# Antibody Fv variants against the molybdopterin synthase sulfur carrier subunit

The target is the molybdopterin synthase sulfur carrier subunit from Gammaproteobacteria.

Target sequence: MIKVLFFARVRDQVGCNELEVELPDTVSNVGAFTDLLKSRNQACRDALSNPNILVAVNQEMASSQTTVEDGDEIAYFPPVTGG

Starting Fv, numbered sequentially along each chain: VH: EVQLVESGGGLVQPGGSLRLSCAASGFTIDGKLLNWVRQAPGKGLEWVGEIGSKAAGYTTHYAESVKGRFTISRDDSKNSLYLQMNSLKTEDTAVYYCARLGGYDGTDDQDDDDSAPWGQGTTVTVSS VL: DIVMTQTPLSLSVTPGQPASISCKSSQSLWEPARGSELNWVLQKPGQSPQRLIYEAGNRSSGVPDRFSGSGSGTDFTLKISRVEAEDVGVYYCMQDFRDYTFGQGTKLEIK

The predicted pose of the binder on its target:
Amino acid sequence: MIKVLFFARVRDQVGCNELEVELPDTVSNVGAFTDLLKSRNQACRDALSNPNILVAVNQEMASSQTTVEDGDEIAYFPPVTGG
Amino acid sequence: EVQLVESGGGLVQPGGSLRLSCAASGFTIDGKLLNWVRQAPGKGLEWVGEIGSKAAGYTTHYAESVKGRFTISRDDSKNSLYLQMNSLKTEDTAVYYCARLGGYDGTDDQDDDDSAPWGQGTTVTVSS
Amino acid sequence: DIVMTQTPLSLSVTPGQPASISCKSSQSLWEPARGSELNWVLQKPGQSPQRLIYEAGNRSSGVPDRFSGSGSGTDFTLKISRVEAEDVGVYYCMQDFRDYTFGQGTKLEIK
Repeated sequence: MIKVLFFARVRDQVGCNELEVELPDTVSNVGAFTDLLKSRNQACRDALSNPNILVAVNQEMASSQTTVEDGDEIAYFPPVTGG
Repeated sequence: EVQLVESGGGLVQPGGSLRLSCAASGFTIDGKLLNWVRQAPGKGLEWVGEIGSKAAGYTTHYAESVKGRFTISRDDSKNSLYLQMNSLKTEDTAVYYCARLGGYDGTDDQDDDDSAPWGQGTTVTVSS
Repeated sequence: DIVMTQTPLSLSVTPGQPASISCKSSQSLWEPARGSELNWVLQKPGQSPQRLIYEAGNRSSGVPDRFSGSGSGTDFTLKISRVEAEDVGVYYCMQDFRDYTFGQGTKLEIK
């Protein structure tokens, strides 16, 4: 299970604080996981389609190529000047 | 104007049940994350729980003190939020507020309303 | 889980003087973006709570600029540059990093 967190404007757009998502064996990085969220959840599709949205894995800044593993915490949030 | 109004509070015996309502006006709750917060007499604020939007699957999260006894629901067509309280305890005596705790004051969203409204509260008394 | 500790628990201030309220969290509220997941809420006598500050330092709409928030990580401060009579009430910090937790509250009174 992956714990997904949403902060600031992204939380308001998605309409929730967190989701728990099962990690398929075929999904191994942030880019693939983000695509999974967008394909399965309309609120996530709408909010996470903004290319300026940032991501962290276990509270460290991440890129689309950062590895994700079962038990990770993945957070989505706007850039520092977002607002 | 943006407003939340709670109702349904009252006197109930321990072990009883009560259902609170929260009616929104001046904005639509559709798409919004919504919360219940309570305040025991002479005490501070305590978060009770939240419910996500329809698009987020109406996901709910609860404070440990109420988990398994309280259920949050919403009806977006009626612009209303609900709190079902079961197996009530004297410790649940409080004023109950509905609120939008996580609302964002962003001009990019063209939402200039009060983005974090609180209701006026409804009183629940659990007493023998 | 996250405990929020406020100091002082009560504060008596002469009108026109500054006031400062501290809030400490039991774990870091930092996120990679600017600001932390910390809010300040005021409950005036006989009224419902109202949000003053979000993301540690951003004033909510309609909040006077004499209110300012600062801090990051575990240590946060609310400052009122010149206290006015209408500022009387109980001030709560609230974290929204993991669910929601309020501090105990700080009662501000006019001396």

All structures and effects on binding described here are computed, not measured.

## Heavy-chain Leu33Lys and light-chain Ala33Val

With the starting Fv as the template, heavy-chain Leu33Lys (CDR-H1) plus light-chain Ala33Val (CDR-L1) is predicted to impair binding. Leu33 rests against target Gly15 and Cys16, while Ala33 only grazes target Phe77 and Val80. The mutant cannot be placed reliably on the target. Putting a charge at a packing position is a plausible cause, but this design does not separate the mutations.

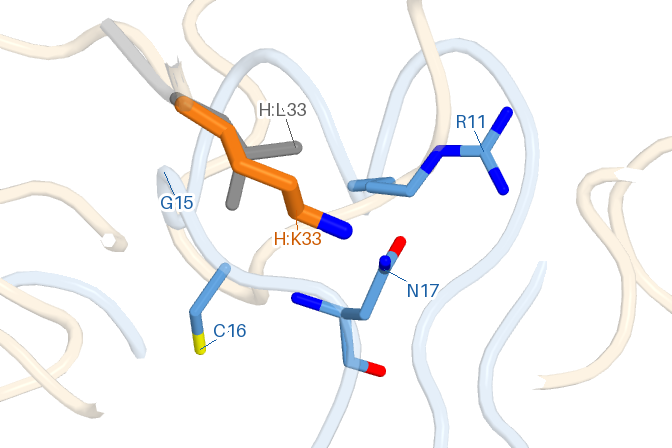
Heavy-chain Leu33Lys, laid onto the template's pose, with the old side chain gray, the new one orange and target Arg11, Gly15, Cys16 and Asn17 blue. Here and below, any dashes link polar atoms that lie close in one sampled model; the text follows the consensus of the predictions, so the two can differ.

## Heavy-chain Thr59Met

Heavy-chain Thr59Met, in CDR-H2, is predicted to be neutral. Threonine skims target Cys16, Glu18 and Leu19, and the longer methionine settles against Leu19. This added hydrophobic contact brings no evident gain, so the template keeps threonine.

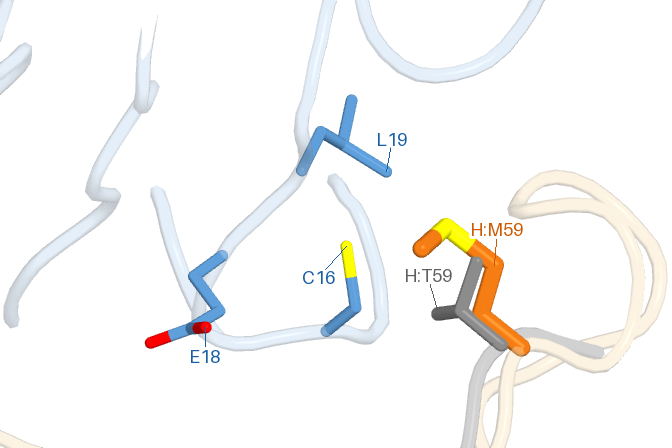
Heavy-chain Thr59Met beside target Cys16, Glu18 and Leu19.

## Heavy-chain Tyr104Glu and light-chain Glu31Arg

Predicted affinity falls when heavy-chain Tyr104Glu (CDR-H3) is paired with light-chain Glu31Arg (CDR-L1). Tyr104 lies across target Ala8, Arg9 and Asp12, whereas Glu31 hardly reaches target Phe7 and Phe77. Glutamate at 104 would remove the aromatic surface and bring a negative charge near Asp12. That may explain the loss, although the mutant's pose is uncertain and Arg31 could contribute.

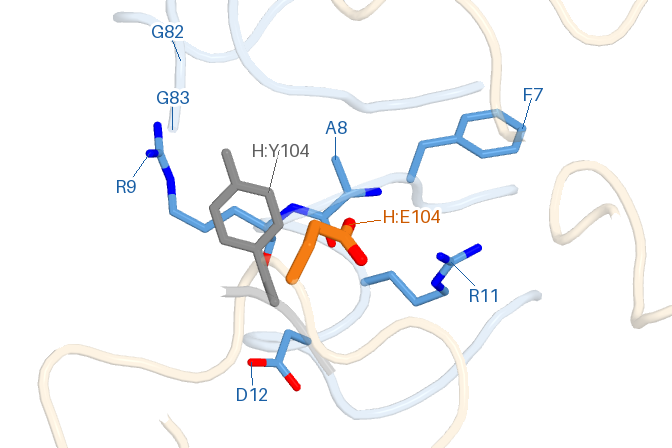
Heavy-chain Tyr104Glu, laid onto the template's pose, near target Ala8, Arg9 and Asp12.

## Heavy-chain Ser53Lys and Arg100Gln

A design carrying heavy-chain Ser53Lys (CDR-H2) and Arg100Gln (CDR-H3) is less likely to bind, by the model. In the template, Ser53 forms a backbone-to-backbone hydrogen bond with target Gly15, and Arg100 makes a salt bridge with Asp12 on a target helix. Neutral glutamine cannot keep that bridge, and lysine may crowd the closely paired backbones. No dependable pose emerges, and either mutation could be responsible.

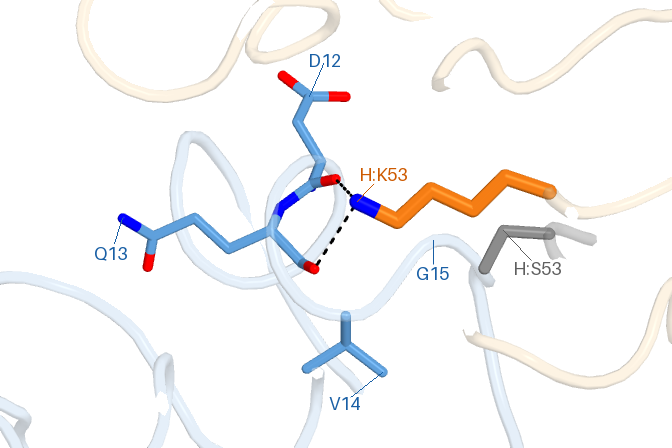
Heavy-chain Ser53Lys with target Asp12, Gln13, Val14 and Gly15.

## Heavy-chain Leu33Arg

On its own, heavy-chain Leu33Arg is predicted to be deleterious. With the leucine that covers target Gly15 and Cys16 replaced, the model finds no convincing complex. The loss can be assigned to this position, and it suggests that a long, charged side chain fits poorly against this target loop.

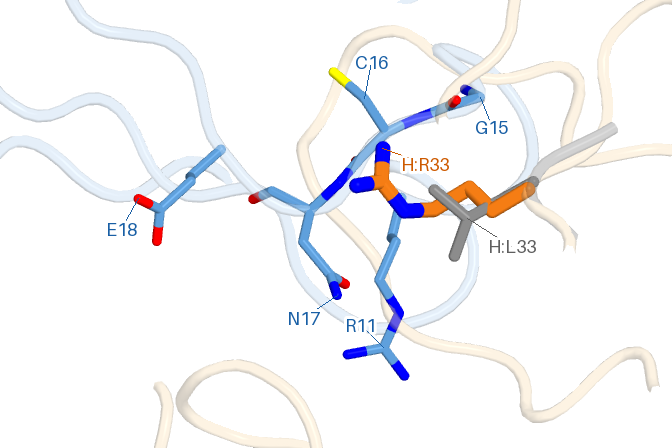
Heavy-chain Leu33Arg, superimposed on the template's pose, near target Arg11, Gly15, Cys16, Asn17 and Glu18.

## Heavy-chain Leu33Tyr and light-chain Tyr100Phe

For heavy-chain Leu33Tyr with light-chain Tyr100Phe (CDR-L3), predicted affinity is lower, and the template is unchanged. The new contacts cannot be assigned with confidence. Tyrosine may be too bulky for leucine's place against target Gly15 and Cys16, which would mean that shape matters there as well as charge. However, light-chain Tyr100 lightly touches target Asn17, and removing its hydroxyl could also have a cost.

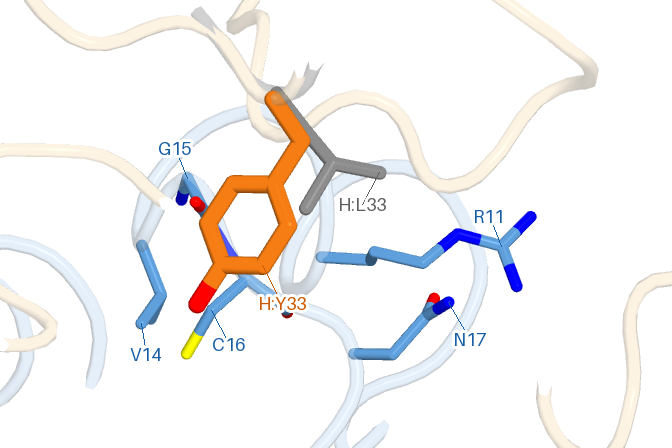
Heavy-chain Leu33Tyr, superimposed on the template's pose, near target Gly15, Cys16 and Asn17.

## Light-chain Phe97Ile

Predicted affinity is about the same with light-chain Phe97Ile, in CDR-L3. Phenylalanine contacts target Phe7 and Gln59, and isoleucine retains only Phe7. A branched hydrophobic side chain therefore seems sufficient, and the Gln59 contact dispensable. The template keeps Phe97.

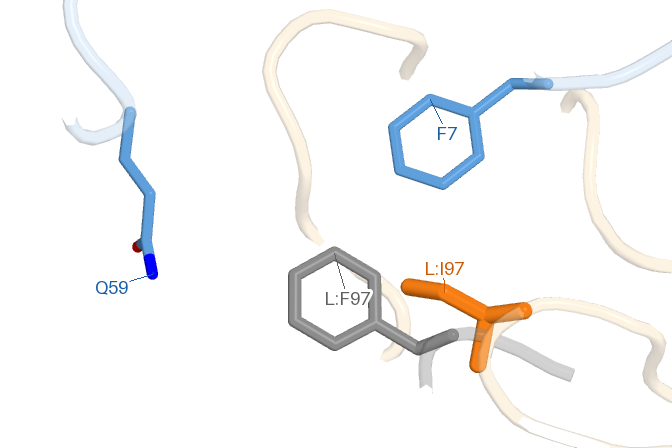
Light-chain Phe97Ile beside target Phe7 and Gln59.

## Light-chain Gly35Trp

Light-chain Gly35Trp, in CDR-L1, is predicted to improve binding. Glycine makes no lasting contact, whereas tryptophan spreads over target Phe7, Ala8, Phe77 and Val80 and hydrogen-bonds to the backbone of Pro78. Light-chain Trp30 also gains packing against target Phe7. The benefit probably comes from covering a hydrophobic patch that glycine leaves open. This design becomes the template.

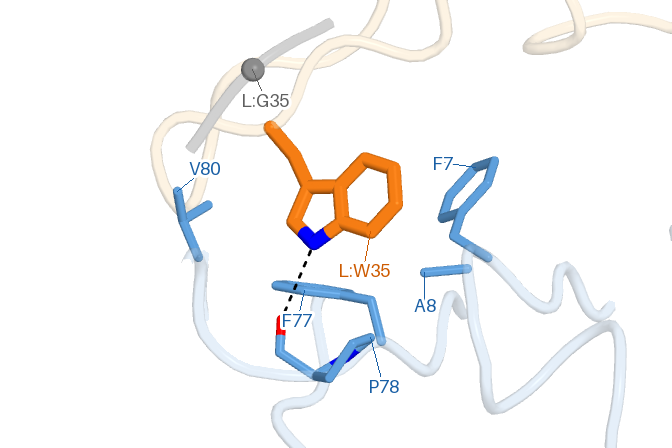
Light-chain Gly35Trp with target Phe7, Ala8, Phe77, Pro78 and Val80.

## Heavy-chain Thr107Asp

In CDR-H3, heavy-chain Thr107Asp is predicted to be neutral and is not carried forward. Threonine leans on target Arg9, but aspartate makes no persistent contact despite its complementary charge. The threonine contact appears to contribute little.

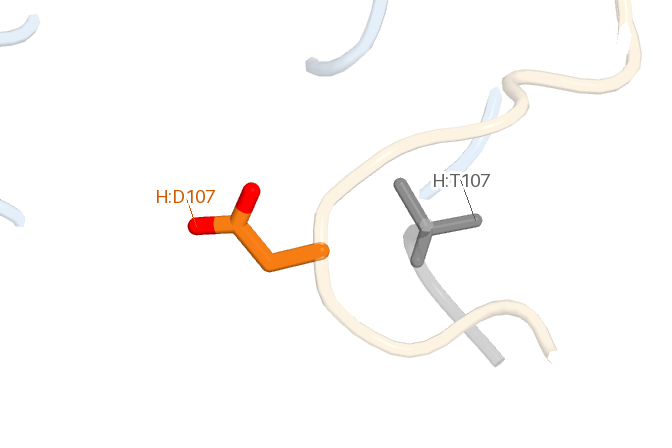
Heavy-chain Thr107Asp, with the template laid onto the new pose and no target residue close enough to draw.

## Light-chain Trp30Glu and Phe97Trp

Together, light-chain Trp30Glu (CDR-L1) and Phe97Trp are predicted to impair binding. Trp30 covers target Phe7, Ala56, Gln59, Ala75 and Phe77, a largely nonpolar surface that glutamate fails to engage. Trp97 keeps the contact with Phe7. Elsewhere, light-chain Trp35 trades target Phe7 for Pro79, and heavy-chain Thr59 picks up target Leu19. The lost Trp30 packing is the likeliest cause, though it is not isolated.

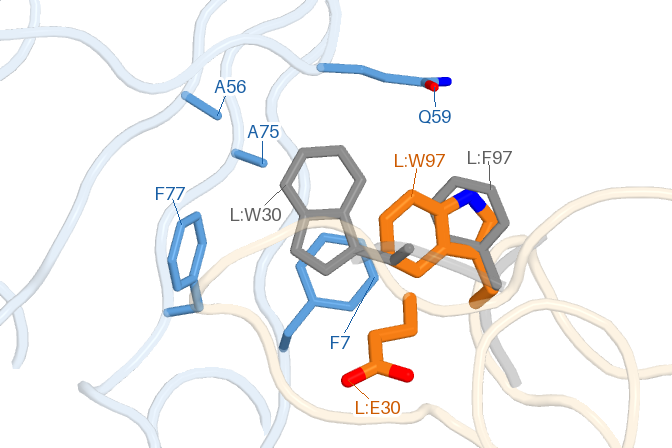
Light-chain Trp30Glu and Phe97Trp with target Phe7, Ala56, Gln59, Ala75 and Phe77.

## Light-chain Trp30Ala and Phe97Trp

With light-chain Trp30Ala and Phe97Trp, predicted affinity also falls. Alanine gives up the surface that Trp30 covers, while Trp97 still meets target Phe7. Since alanine is uncharged, glutamate's charge cannot explain both results. The missing indole ring could, but Phe97Trp is common to both designs and may share the blame.

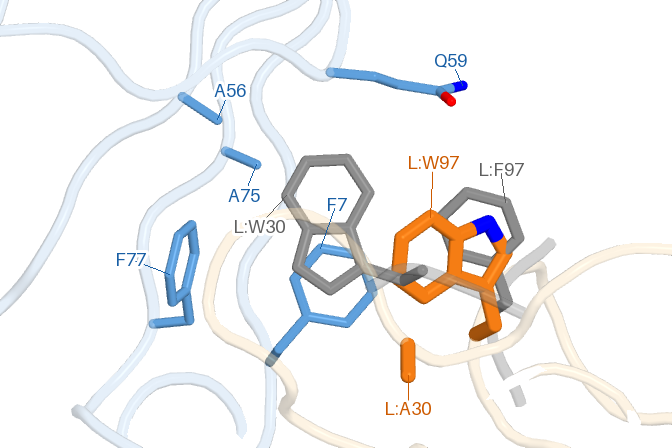
Light-chain Trp30Ala and Phe97Trp with target Phe7, Ala56, Gln59, Ala75 and Phe77.

## Light-chain Phe97Lys

Light-chain Phe97Lys makes the Fv far less likely to bind, by the model. Lysine still lies against target Phe7, and light-chain Tyr100 loses a hydrogen bond to target Asn17. These modest changes do not fully explain so large a drop. Given that isoleucine is tolerated in the earlier template, the cost may lie in partly burying a charge beside Phe7.

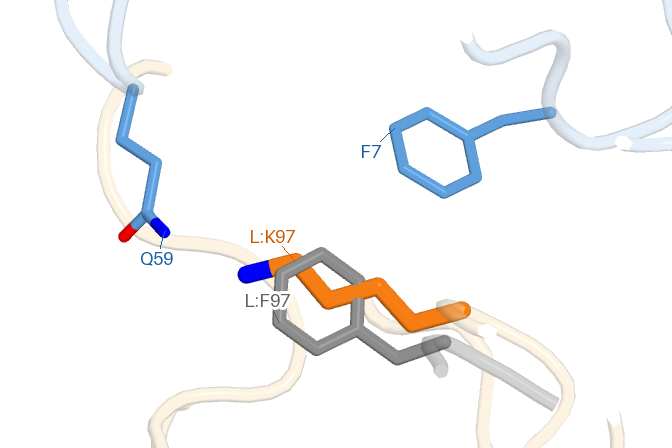
Light-chain Phe97Lys beside target Phe7 and Gln59.

## Light-chain Trp35Met and Ala56Asp

Predicted affinity rises with light-chain Trp35Met and Ala56Asp (CDR-L2), and both enter the template. Methionine fits against target Phe7, Phe77 and Pro78, giving up tryptophan's hydrogen bond and its contacts with Ala8 and Val80. Neither alanine nor aspartate at light-chain position 56 holds a contact with the target. Flexible methionine may follow the patch more comfortably, or aspartate may act indirectly, but the contacts do not settle which mutation helps.

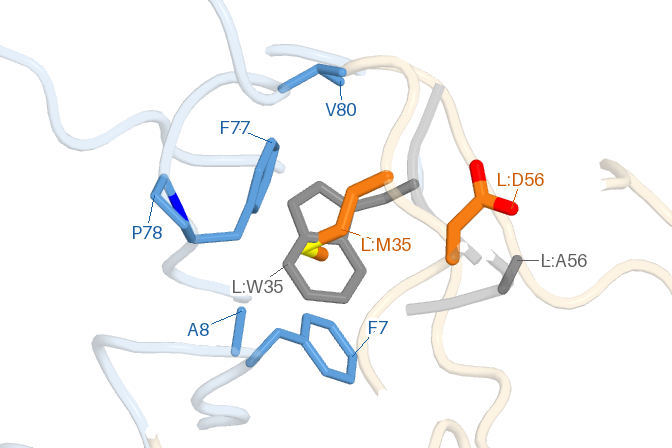
Light-chain Trp35Met and Ala56Asp with target Phe7, Ala8, Phe77, Pro78 and Val80.

## Heavy-chain Ala56Asn

Heavy-chain Ala56Asn, in CDR-H2, is predicted to be beneficial and joins the template. Asparagine preserves alanine's packing against target Cys16 and adds hydrogen bonds to target Asn41 and the Val14 backbone. Heavy-chain Ser53 meanwhile loses its own bond to that backbone. The amide can both donate and accept hydrogen bonds, and its bridge between separate target segments probably outweighs the loss.

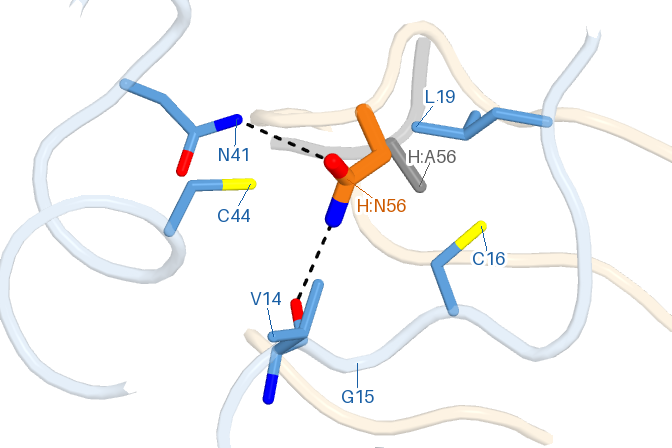
Heavy-chain Ala56Asn among target Val14, Gly15, Cys16, Leu19, Asn41 and Cys44.

## Heavy-chain Asn56Ile and light-chain Arg98Thr

When heavy-chain Asn56Ile is combined with light-chain Arg98Thr (CDR-L3), predicted affinity is far lower, and neither is kept. Isoleucine touches target Val14, Cys16, Leu19 and Asn41 but cannot make asparagine's hydrogen bonds. Thr98 loses arginine's salt bridge with target Glu73, while also removing a positive charge from near target Lys3.

The changes spread: heavy-chain Glu50 loses its hydrogen bond to target Asn17, and heavy-chain Ser53 and Ala55 lose packing against target Gly15 and Asn41, respectively. Ser53 regains its bond to Val14 and light-chain Pro32 reaches target Gln59, apparently without compensating. The lost polar contacts are a likely cause, but the effect cannot be divided between the mutations.

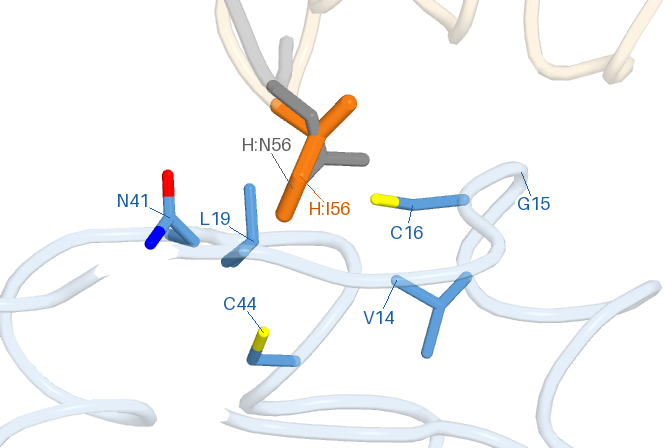
Heavy-chain Asn56Ile among target Val14, Gly15, Cys16, Leu19, Asn41 and Cys44.

## Light-chain Gly35Met and Ala56Asp with heavy-chain Ala56Asn

The best design of the series differs from the starting Fv by these three mutations, and its predicted affinity is far higher. Its interface is modelled with confidence, with light-chain Met35 now against target Ala8, Phe77, Pro78 and Val80.

Final Fv: VH: EVQLVESGGGLVQPGGSLRLSCAASGFTIDGKLLNWVRQAPGKGLEWVGEIGSKANGYTTHYAESVKGRFTISRDDSKNSLYLQMNSLKTEDTAVYYCARLGGYDGTDDQDDDDSAPWGQGTTVTVSS VL: DIVMTQTPLSLSVTPGQPASISCKSSQSLWEPARMSELNWVLQKPGQSPQRLIYEDGNRSSGVPDRFSGSGSGTDFTLKISRVEAEDVGVYYCMQDFRDYTFGQGTKLEIK

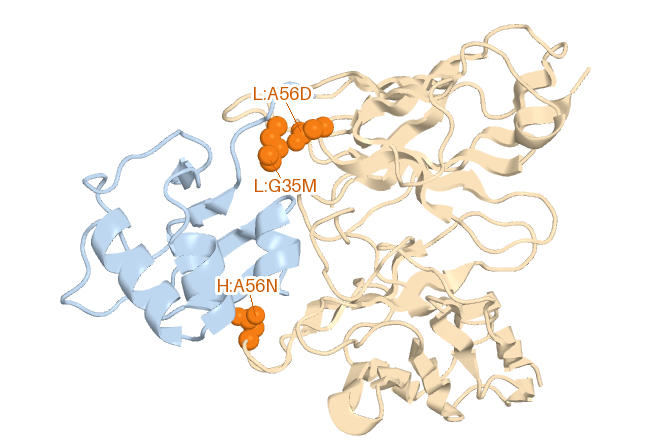
The whole final complex, with the target pale blue, the Fv pale orange and side chains that differ from the start as orange spheres.

## What this target wants from a binder

The predictions favor nonpolar light-chain cover for the target patch around Phe7 and Phe77. That means tryptophan at 30, a sizeable hydrophobic residue at 35 (methionine, tested only alongside Asp56, or tryptophan), and phenylalanine or isoleucine at 97.

Along target Val14 to Asn17, they favor a close heavy-chain fit: leucine at 33, serine at 53 pairing through its backbone, and asparagine at 56 bridging to target Asn41. In the favored pose, heavy-chain Glu50 hydrogen-bonds to target Asn17, and heavy-chain Tyr104 covers target Ala8 and Arg9.

Salt bridges complete the modelled interface. Light-chain Glu37, Glu55 and Asp96 surround target Arg11, heavy-chain Arg100 pairs with target Asp12, and light-chain Arg98 with target Glu73, although none is tested alone.

The predictions most directly disfavor arginine at heavy-chain 33 and lysine at light-chain 97. Paired mutations also argue against lysine or tyrosine at heavy-chain 33, against removing the rings of light-chain Trp30 or heavy-chain Tyr104, and against giving up the polar contacts of heavy-chain Asn56 and Arg100 or light-chain Arg98.